# A nanobody against a Burkholderiales RNA-binding protein

The target is an RNA-binding protein from Burkholderiales: MSRLLLTNIEPNTADDEVRALLEKYGLPPCDVIEQVPGDGTRPSVVMTFDDIDPDTLHKYAERIHHMFWKGRELTAQVLSDRFS

The starting nanobody, numbered sequentially along its chain: EVQLVESGGGLVQPGGSLRLSCAASGFTFDKFAMGWFRQAPGQEREFVALIIIKVGFPDYSDSAKGRFTISRDNAKNTVYLQMNSLKPEDTGVYFCAAEILFREDPIEENKLYWGQGTQVTVSS

Here is the predicted structure of the unmutated complex.
Amino acid sequence: MSRLLLTNIEPNTADDEVRALLEKYGLPPCDVIEQVPGDGTRPSVVMTFDDIDPDTLHKYAERIHHMFWKGRELTAQVLSDRFS
Amino acid sequence: EVQLVESGGGLVQPGGSLRLSCAASGFTFDKFAMGWFRQAPGQEREFVALIIIKVGFPDYSDSAKGRFTISRDNAKNTVYLQMNSLKPEDTGVYFCAAEILFREDPIEENKLYWGQGTQVTVSS
């Protein structure tokens, strides 16, 4: 498994909106979404992909990294399933 | 140069607690995920916990959930692992590890940095 961190998301973005973003830009669906609100002004989302390796997920993340979405520039960063 | 220095290991009785520290230097702290792996004699190195420094998001192995807490102190560039309710099976060498989350080129080699390890022994 591997995880994708999206940062600088518009406040009040629902999980279903994030899933729709993945679908629209041809990324595979994630298995788990976890909201990380921080102080609420620049929330993040951590997505888990059970069956995708980190290198493959990096290729998908490039499709949305630095894109403007809902008025903000996203960052998309991949974390390996065990730091590896 | 990236350096990771662990401390806080030792000998403790079952049911006891230890707090491990990992002081990091030589990089921009908030661009990393940091965490802990452990290795018992004759076993493979296994994941214990990680924290995404930028957002403070923790993750745990099944064996760590409910007993261990990972945290960070950005002012000290340090990650902590609070280990409670320790069991003999928690015995091993605990390694701090760090991985850069944000890379300029996604096809660049992914680098994982390791500390030297600190011994944790849980024994009567």
């Amino acid at each position: 498994m591997s995880r994708l961190l999206l940062t600088n998301i518009e406040p009040n973005t629902a999980d279903d909106e994030v899933r729709a973003l993945l679908e629209k830009y041809g990324l595979p669906p994630c298995d788990v979404i976890e909201q990380v609100p921080g102080d609420g002004t620049r929330p993040s989302v951590v997505m888990t992909f059970d069956d995708i390796d980190p290198d493959t997920l990096h290729k998908y993340a490039e499709r949305i990294h630095h894109m403007f979405w809902k008025g903000r520039e996203l960052t998309a960063q991949v974390l390996s399933d065990r730091f590896s | 140069e990236v350096q990771l220095v662990e401390s806080g290991g030792g000998l403790v009785q079952p049911g006891g607690s230890l707090r491990l520290s990992c002081a990091a230097s030589g990089f921009t702290f908030d661009k990393f995920a940091m965490g802990w792996f452990r290795q018992a004699p004759g076993q493979e190195r296994e994941f214990v916990a990680l924290i995404i420094i930028k957002v403070g998001f923790p993750d745990y192995s099944d064996s760590a959930k409910g007993r261990f807490t990972i945290s960070r102190d950005n002012a000290k560039n340090t990650v902590y692992l609070q280990m409670n309710s320790l069991k003999p099976e928690d015995t091993g060498v605990y390694f701090c590890a760090a991985e850069i989350l944000f890379r300029e080129d996604p096809i660049e080699e992914n680098k994982l940095y390791w500390g030297q390890g600190t011994q944790v022994t849980v024994s009567s």

All structures and outcomes here are computed predictions rather than measurements.

## The target's strands and the loop around its F83

The first design makes two replacements in the binder, M34I and F57W. M34 grazes the target's F83, while F57 lies against its strand residues E34, V36 and V46. Swapped into the starting design, the pair greatly boosts predicted binding and gives the new running best. W57 keeps those contacts, reaches target R3 and hydrogen-bonds to E34. The pose shifts, bringing binder L50, D59 and Y60 into contact with target R82. The broader ring and its NH donor plausibly help, though neither replacement is tested alone.

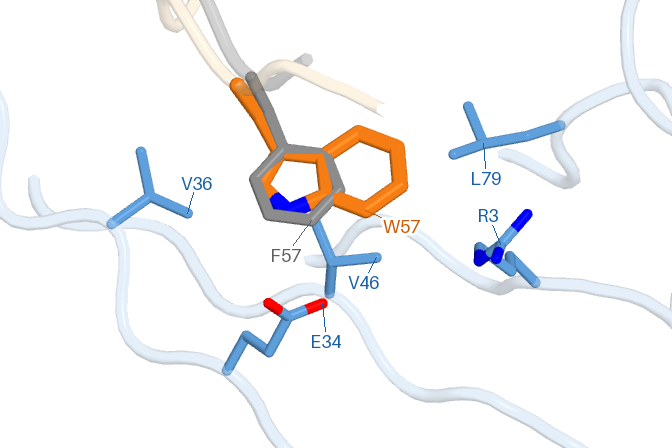
F57W beside target R3, E34, V36 and V46, with the old side chain gray, the new one orange and target residues blue. These views use one predicted model apiece and draw its polar contacts as dashes; a bond that most other predictions lack is treated as absent in the text.

E99Q neutralizes a CDR3 glutamate that hydrogen-bonds to target S80 and touches F83. With E99Q, the modelled complex seems more loosely bound, so E99 stays. Glutamine keeps both contacts, and binder R103 gains a salt bridge to target D55, which leaves the decline unexplained.

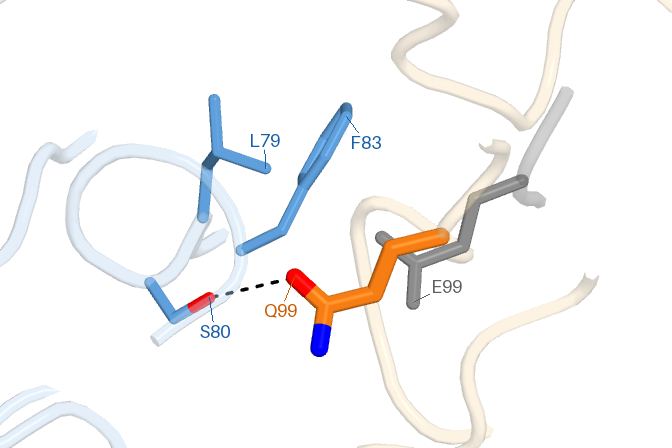
E99Q near target L79, S80 and F83.

L50F and I52L alter CDR2, where L50 meets target R82 and F83, and I52 meets target L79. Predicted binding goes down, and the pair is set aside. L52 still reaches L79, but F50 keeps only F83, and binder F47, D59 and Y60 also lose their links to R82. The bulkier ring may crowd that arginine out.

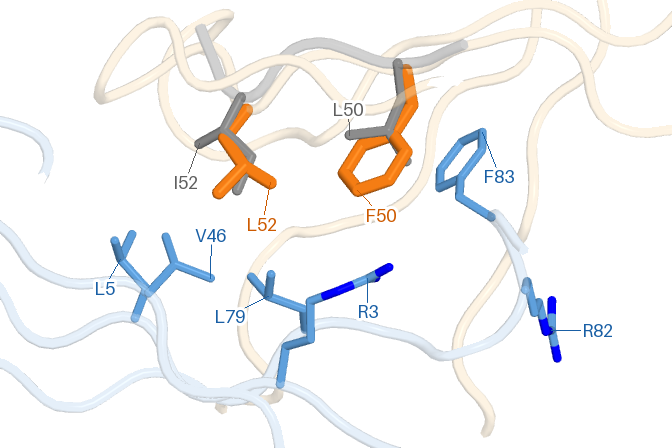
L50F and I52L near target L79, R82 and F83.

D59Y replaces an aspartate salt-bridged to target R3 and R82, while L112P replaces a leucine resting against target F83. This variant is predicted to leave the binder far less able to bind, and is dropped. It cannot be placed reliably on the target. Tyrosine forfeits the negative charge and proline may distort CDR3; either could be responsible.

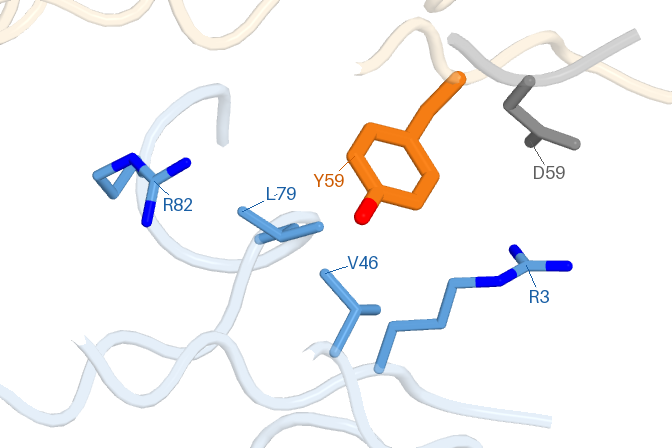
D59Y near target R3 and R82.

The next design combines I34M and L112I. Both old residues touch target F83, I34 only faintly. In the modelled complex the change is strongly affinity-reducing, and the running best stands. Both new residues contact F83 much as before, so the contacts offer no explanation. Methionine may suit the nanobody's core less well, or isoleucine's branch near the backbone may fit poorly.

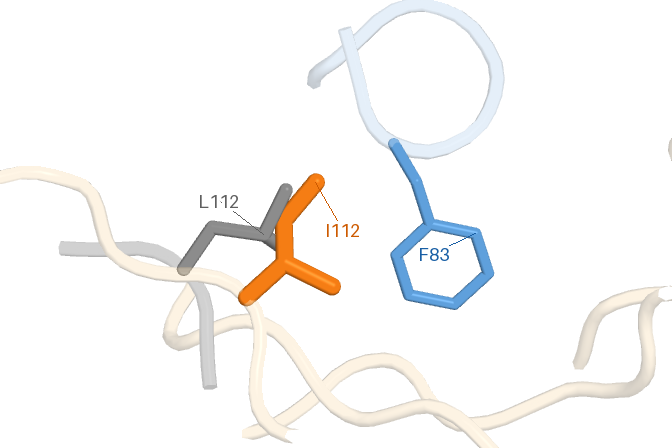
L112I beside target F83.

## CDR3 and the neighbouring loops

E99Q returns, now with E109P. E99 contacts target S80 and F83, whereas E109 has no lasting partner. The pair is predicted to render the binder more potent at binding, and both replacements are carried forward. Q99 hydrogen-bonds to the backbone of target V78 and S80 and nestles against L79, S80 and F83. Since E99Q alone fares worse, proline makes the difference here despite lacking a steady contact. It may stiffen CDR3 in a shape that presents the amide to the target's backbone.

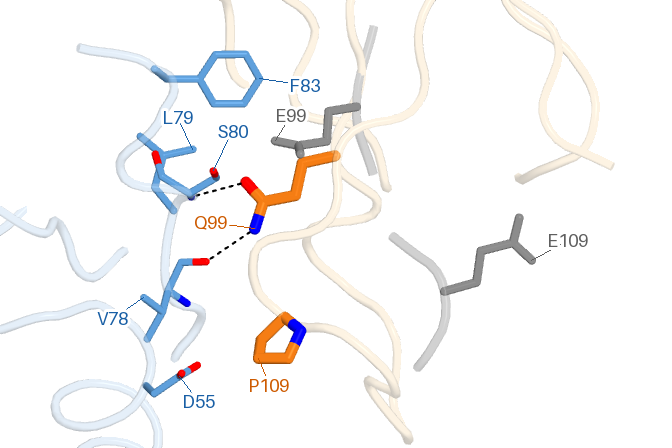
E99Q and E109P with target D55, V78, L79, S80 and F83.

E104V replaces a glutamate hydrogen-bonded to target H66, and L112I a leucine now touching target R82 and F83. Swapped into the running best, they severely impair predicted binding and are not kept. V104 finds no stable partner, I112 retains only F83, and the pose shifts. Losing the polar anchor and reshaping the hydrophobic contact may both contribute.

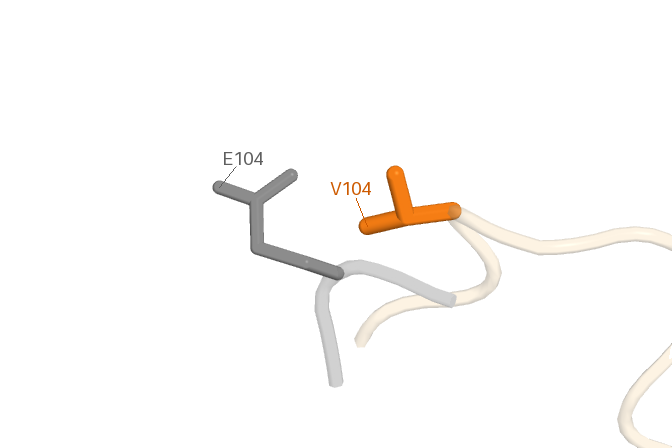
E104V, with the old binder laid onto the new pose and no target residue close enough to draw.

W57F and R103I come next. W57 spans target R3, E34, V36 and V46, while R103 has no steady contact. With both replacements, the modelled complex seems far more loosely bound, and the running best stays. F57 loses R3 and the hydrogen bond to E34, while I103 gains contacts with target H58, A61, E62, H65 and A76. These apparently cannot make up for the tryptophan, or carry a cost of their own.

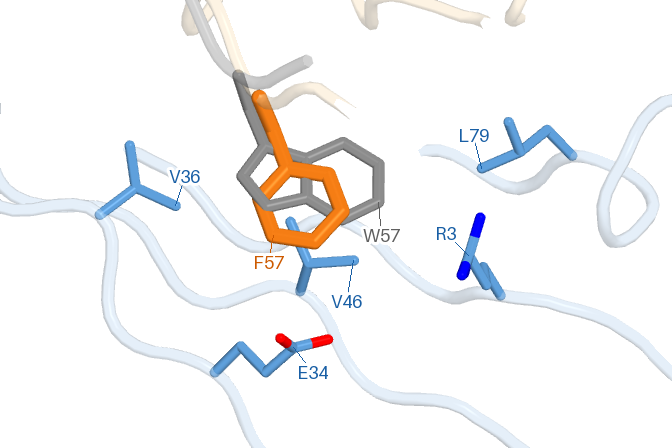
W57F against target R3, E34, V36 and V46.

Q99L removes the amide that bonds to the backbone of target V78 and S80, and L101H changes a leucine lying against target Q77 and L79. Predicted binding goes down sharply, and neither is retained. No dependable arrangement of the complex emerges. Leucine's side chain cannot form the hydrogen bonds, and histidine may be too polar or the wrong shape beside L79.

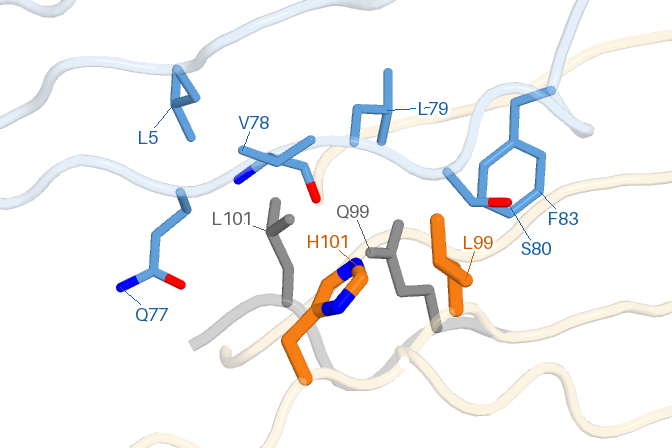
Q99L and L101H laid onto the earlier design's pose, near target Q77, V78, L79 and S80.

E104A alone trims away the carboxylate that hydrogen-bonds to target H66. The variant is expected to leave the binder much less able to bind, so E104 remains. The binder's position becomes uncertain, which suggests that this glutamate helps fasten CDR3 to the target.

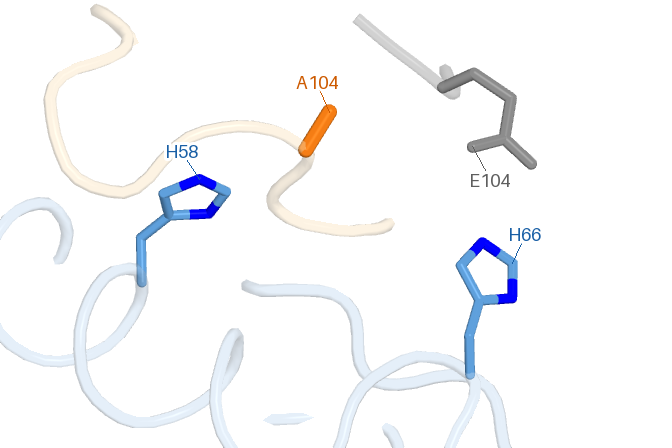
E104A laid onto the earlier design's pose, near target H58 and H66.

W57H and Q99V alter the ring covering target R3, E34, V36 and V46 and the amide bonded to target V78 and S80. The change is computed to be strongly affinity-reducing and is discarded. Its contacts cannot be assigned with confidence. Histidine can donate a hydrogen bond but probably covers too little surface, and valine has no polar group to offer the backbone.

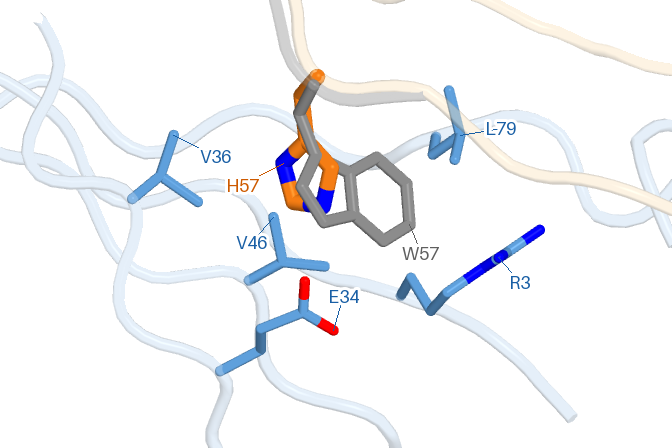
W57H laid onto the earlier design's pose, near target R3, E34, V36 and V46.

Q99E restores a charge opposite the backbone of target V78 and S80, while R103G removes a side chain with no regular partner. The pair is predicted to render the binder far less potent at binding than the running best, which stands. E99 holds only S80, and binder E104 loses its bond to target H66. A carboxylate cannot donate a hydrogen bond as the amide does, and glycine may loosen the loop.

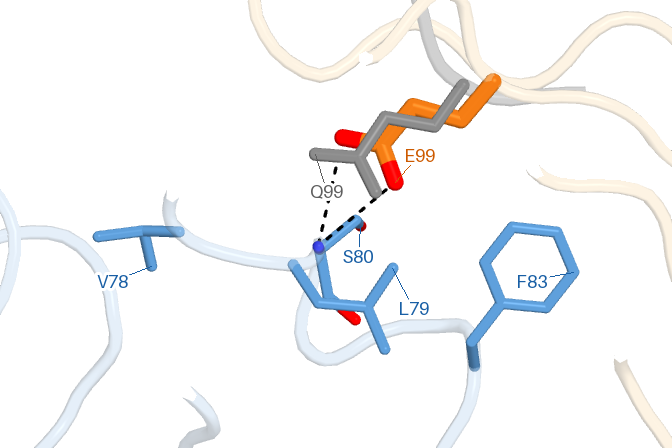
Q99E near target V78, L79, S80 and F83.

## CDR1

F32L shrinks a binder residue that makes no sustained contact with the target. Swapped into the running best, it boosts predicted binding and is carried forward. L32 has no steady partner either, but its neighbour A33 regains contact with target F83. The benefit is probably indirect, through the way CDR1 settles.

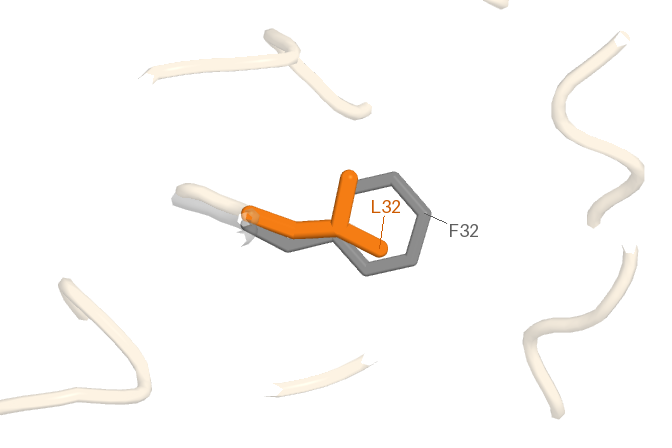
F32L, with no target residue close enough to draw.

## Around the target's Q77, L79 and S80

W57Y changes the ring over target R3, E34, V36 and V46, and L101V shortens the side chain touching target Q77 and L79. With this pair, the modelled complex seems much more loosely bound, and the design is dropped. No trustworthy binding geometry results. Tyrosine may place its donor poorly for E34, but its effect cannot be separated from valine's.

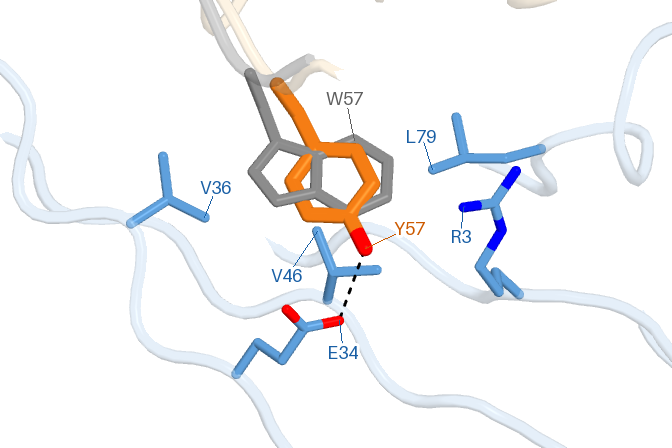
W57Y near target R3, E34, V36 and V46.

L101V is then made alone, at the same contact with target Q77 and L79. Predicted binding goes down steeply, so leucine stays. Valine still touches both, but binder A33 loses target F83, E104 its bond to target H66, and N110 its backbone bond to target S80. The shorter, β-branched residue may keep its local contacts by pulling CDR3 out of place.

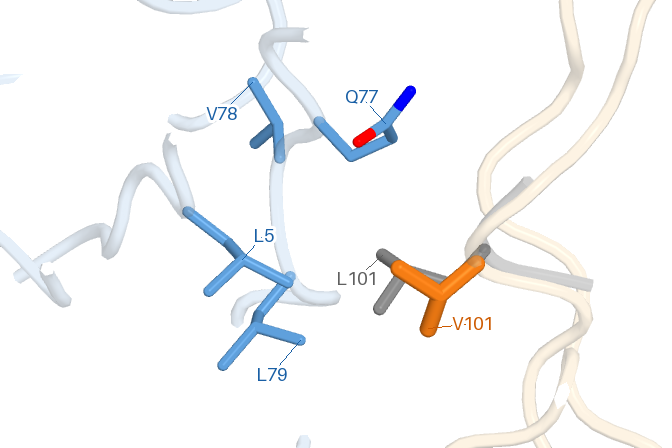
L101V near target L5, Q77, V78 and L79.

N110P and L112M lie further along CDR3. N110 touches target P54 and hydrogen-bonds to D55, H58 and, through its own backbone, S80; L112 leans on target R82 and F83. The variant is predicted to leave the binder far less able to bind, and is not adopted. M112 keeps both partners, but P110 merely touches S80, and the binder's A33 and E104 lose their contacts. Proline, lacking both the side-chain amide and a backbone NH, is a plausible cause, though methionine may contribute.

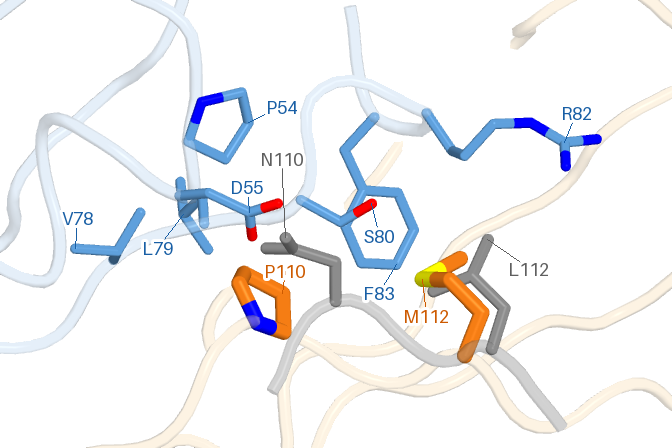
N110P and L112M near target P54, D55, S80, R82 and F83.

## The whole interface

The best design overall carries F32L, M34I, F57W, E99Q and E109P, and is predicted to bind far better than the start: EVQLVESGGGLVQPGGSLRLSCAASGFTFDKLAIGWFRQAPGQEREFVALIIIKVGWPDYSDSAKGRFTISRDNAKNTVYLQMNSLKPEDTGVYFCAAQILFREDPIEPNKLYWGQGTQVTVSS

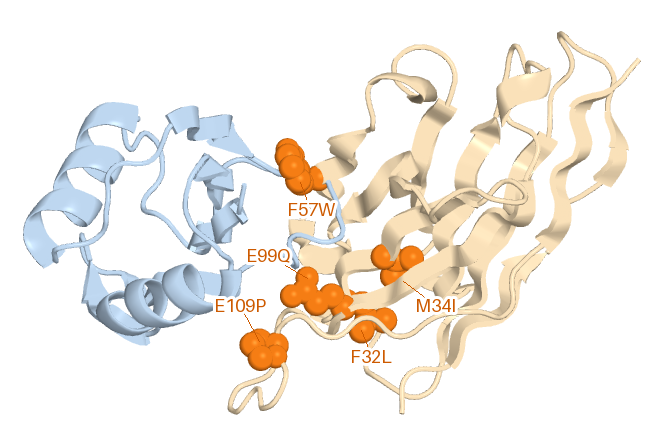
The final complex, with the target pale blue, the binder pale orange and side chains that differ from the start as orange spheres.

The predictions favor a broad hydrophobic contact held by well-placed hydrogen bonds. In the binder, tryptophan at 57 covers the target's strands and bonds to its E34, while aspartate at 59 pairs with its R3. Leucine at 101 fits target Q77 and L79, and binder A33, F37, F47, L50 and L112 surround target F83. The polar anchors in CDR3 are glutamine at 99 for the backbone of target V78 and S80, glutamate at 104 for target H66, and asparagine at 110 for target D55, H58 and S80. Q99 is favored together with P109, which touches target H58 in the final complex, and L32 seems to help indirectly.

The predictions disfavor trimming binder E104 or L101. On the less certain evidence of paired replacements, they also disfavor smaller rings at 57, more bulk at 50, loss of the charge at 59 or the amides at 99 and 110, and replacing leucine at 112.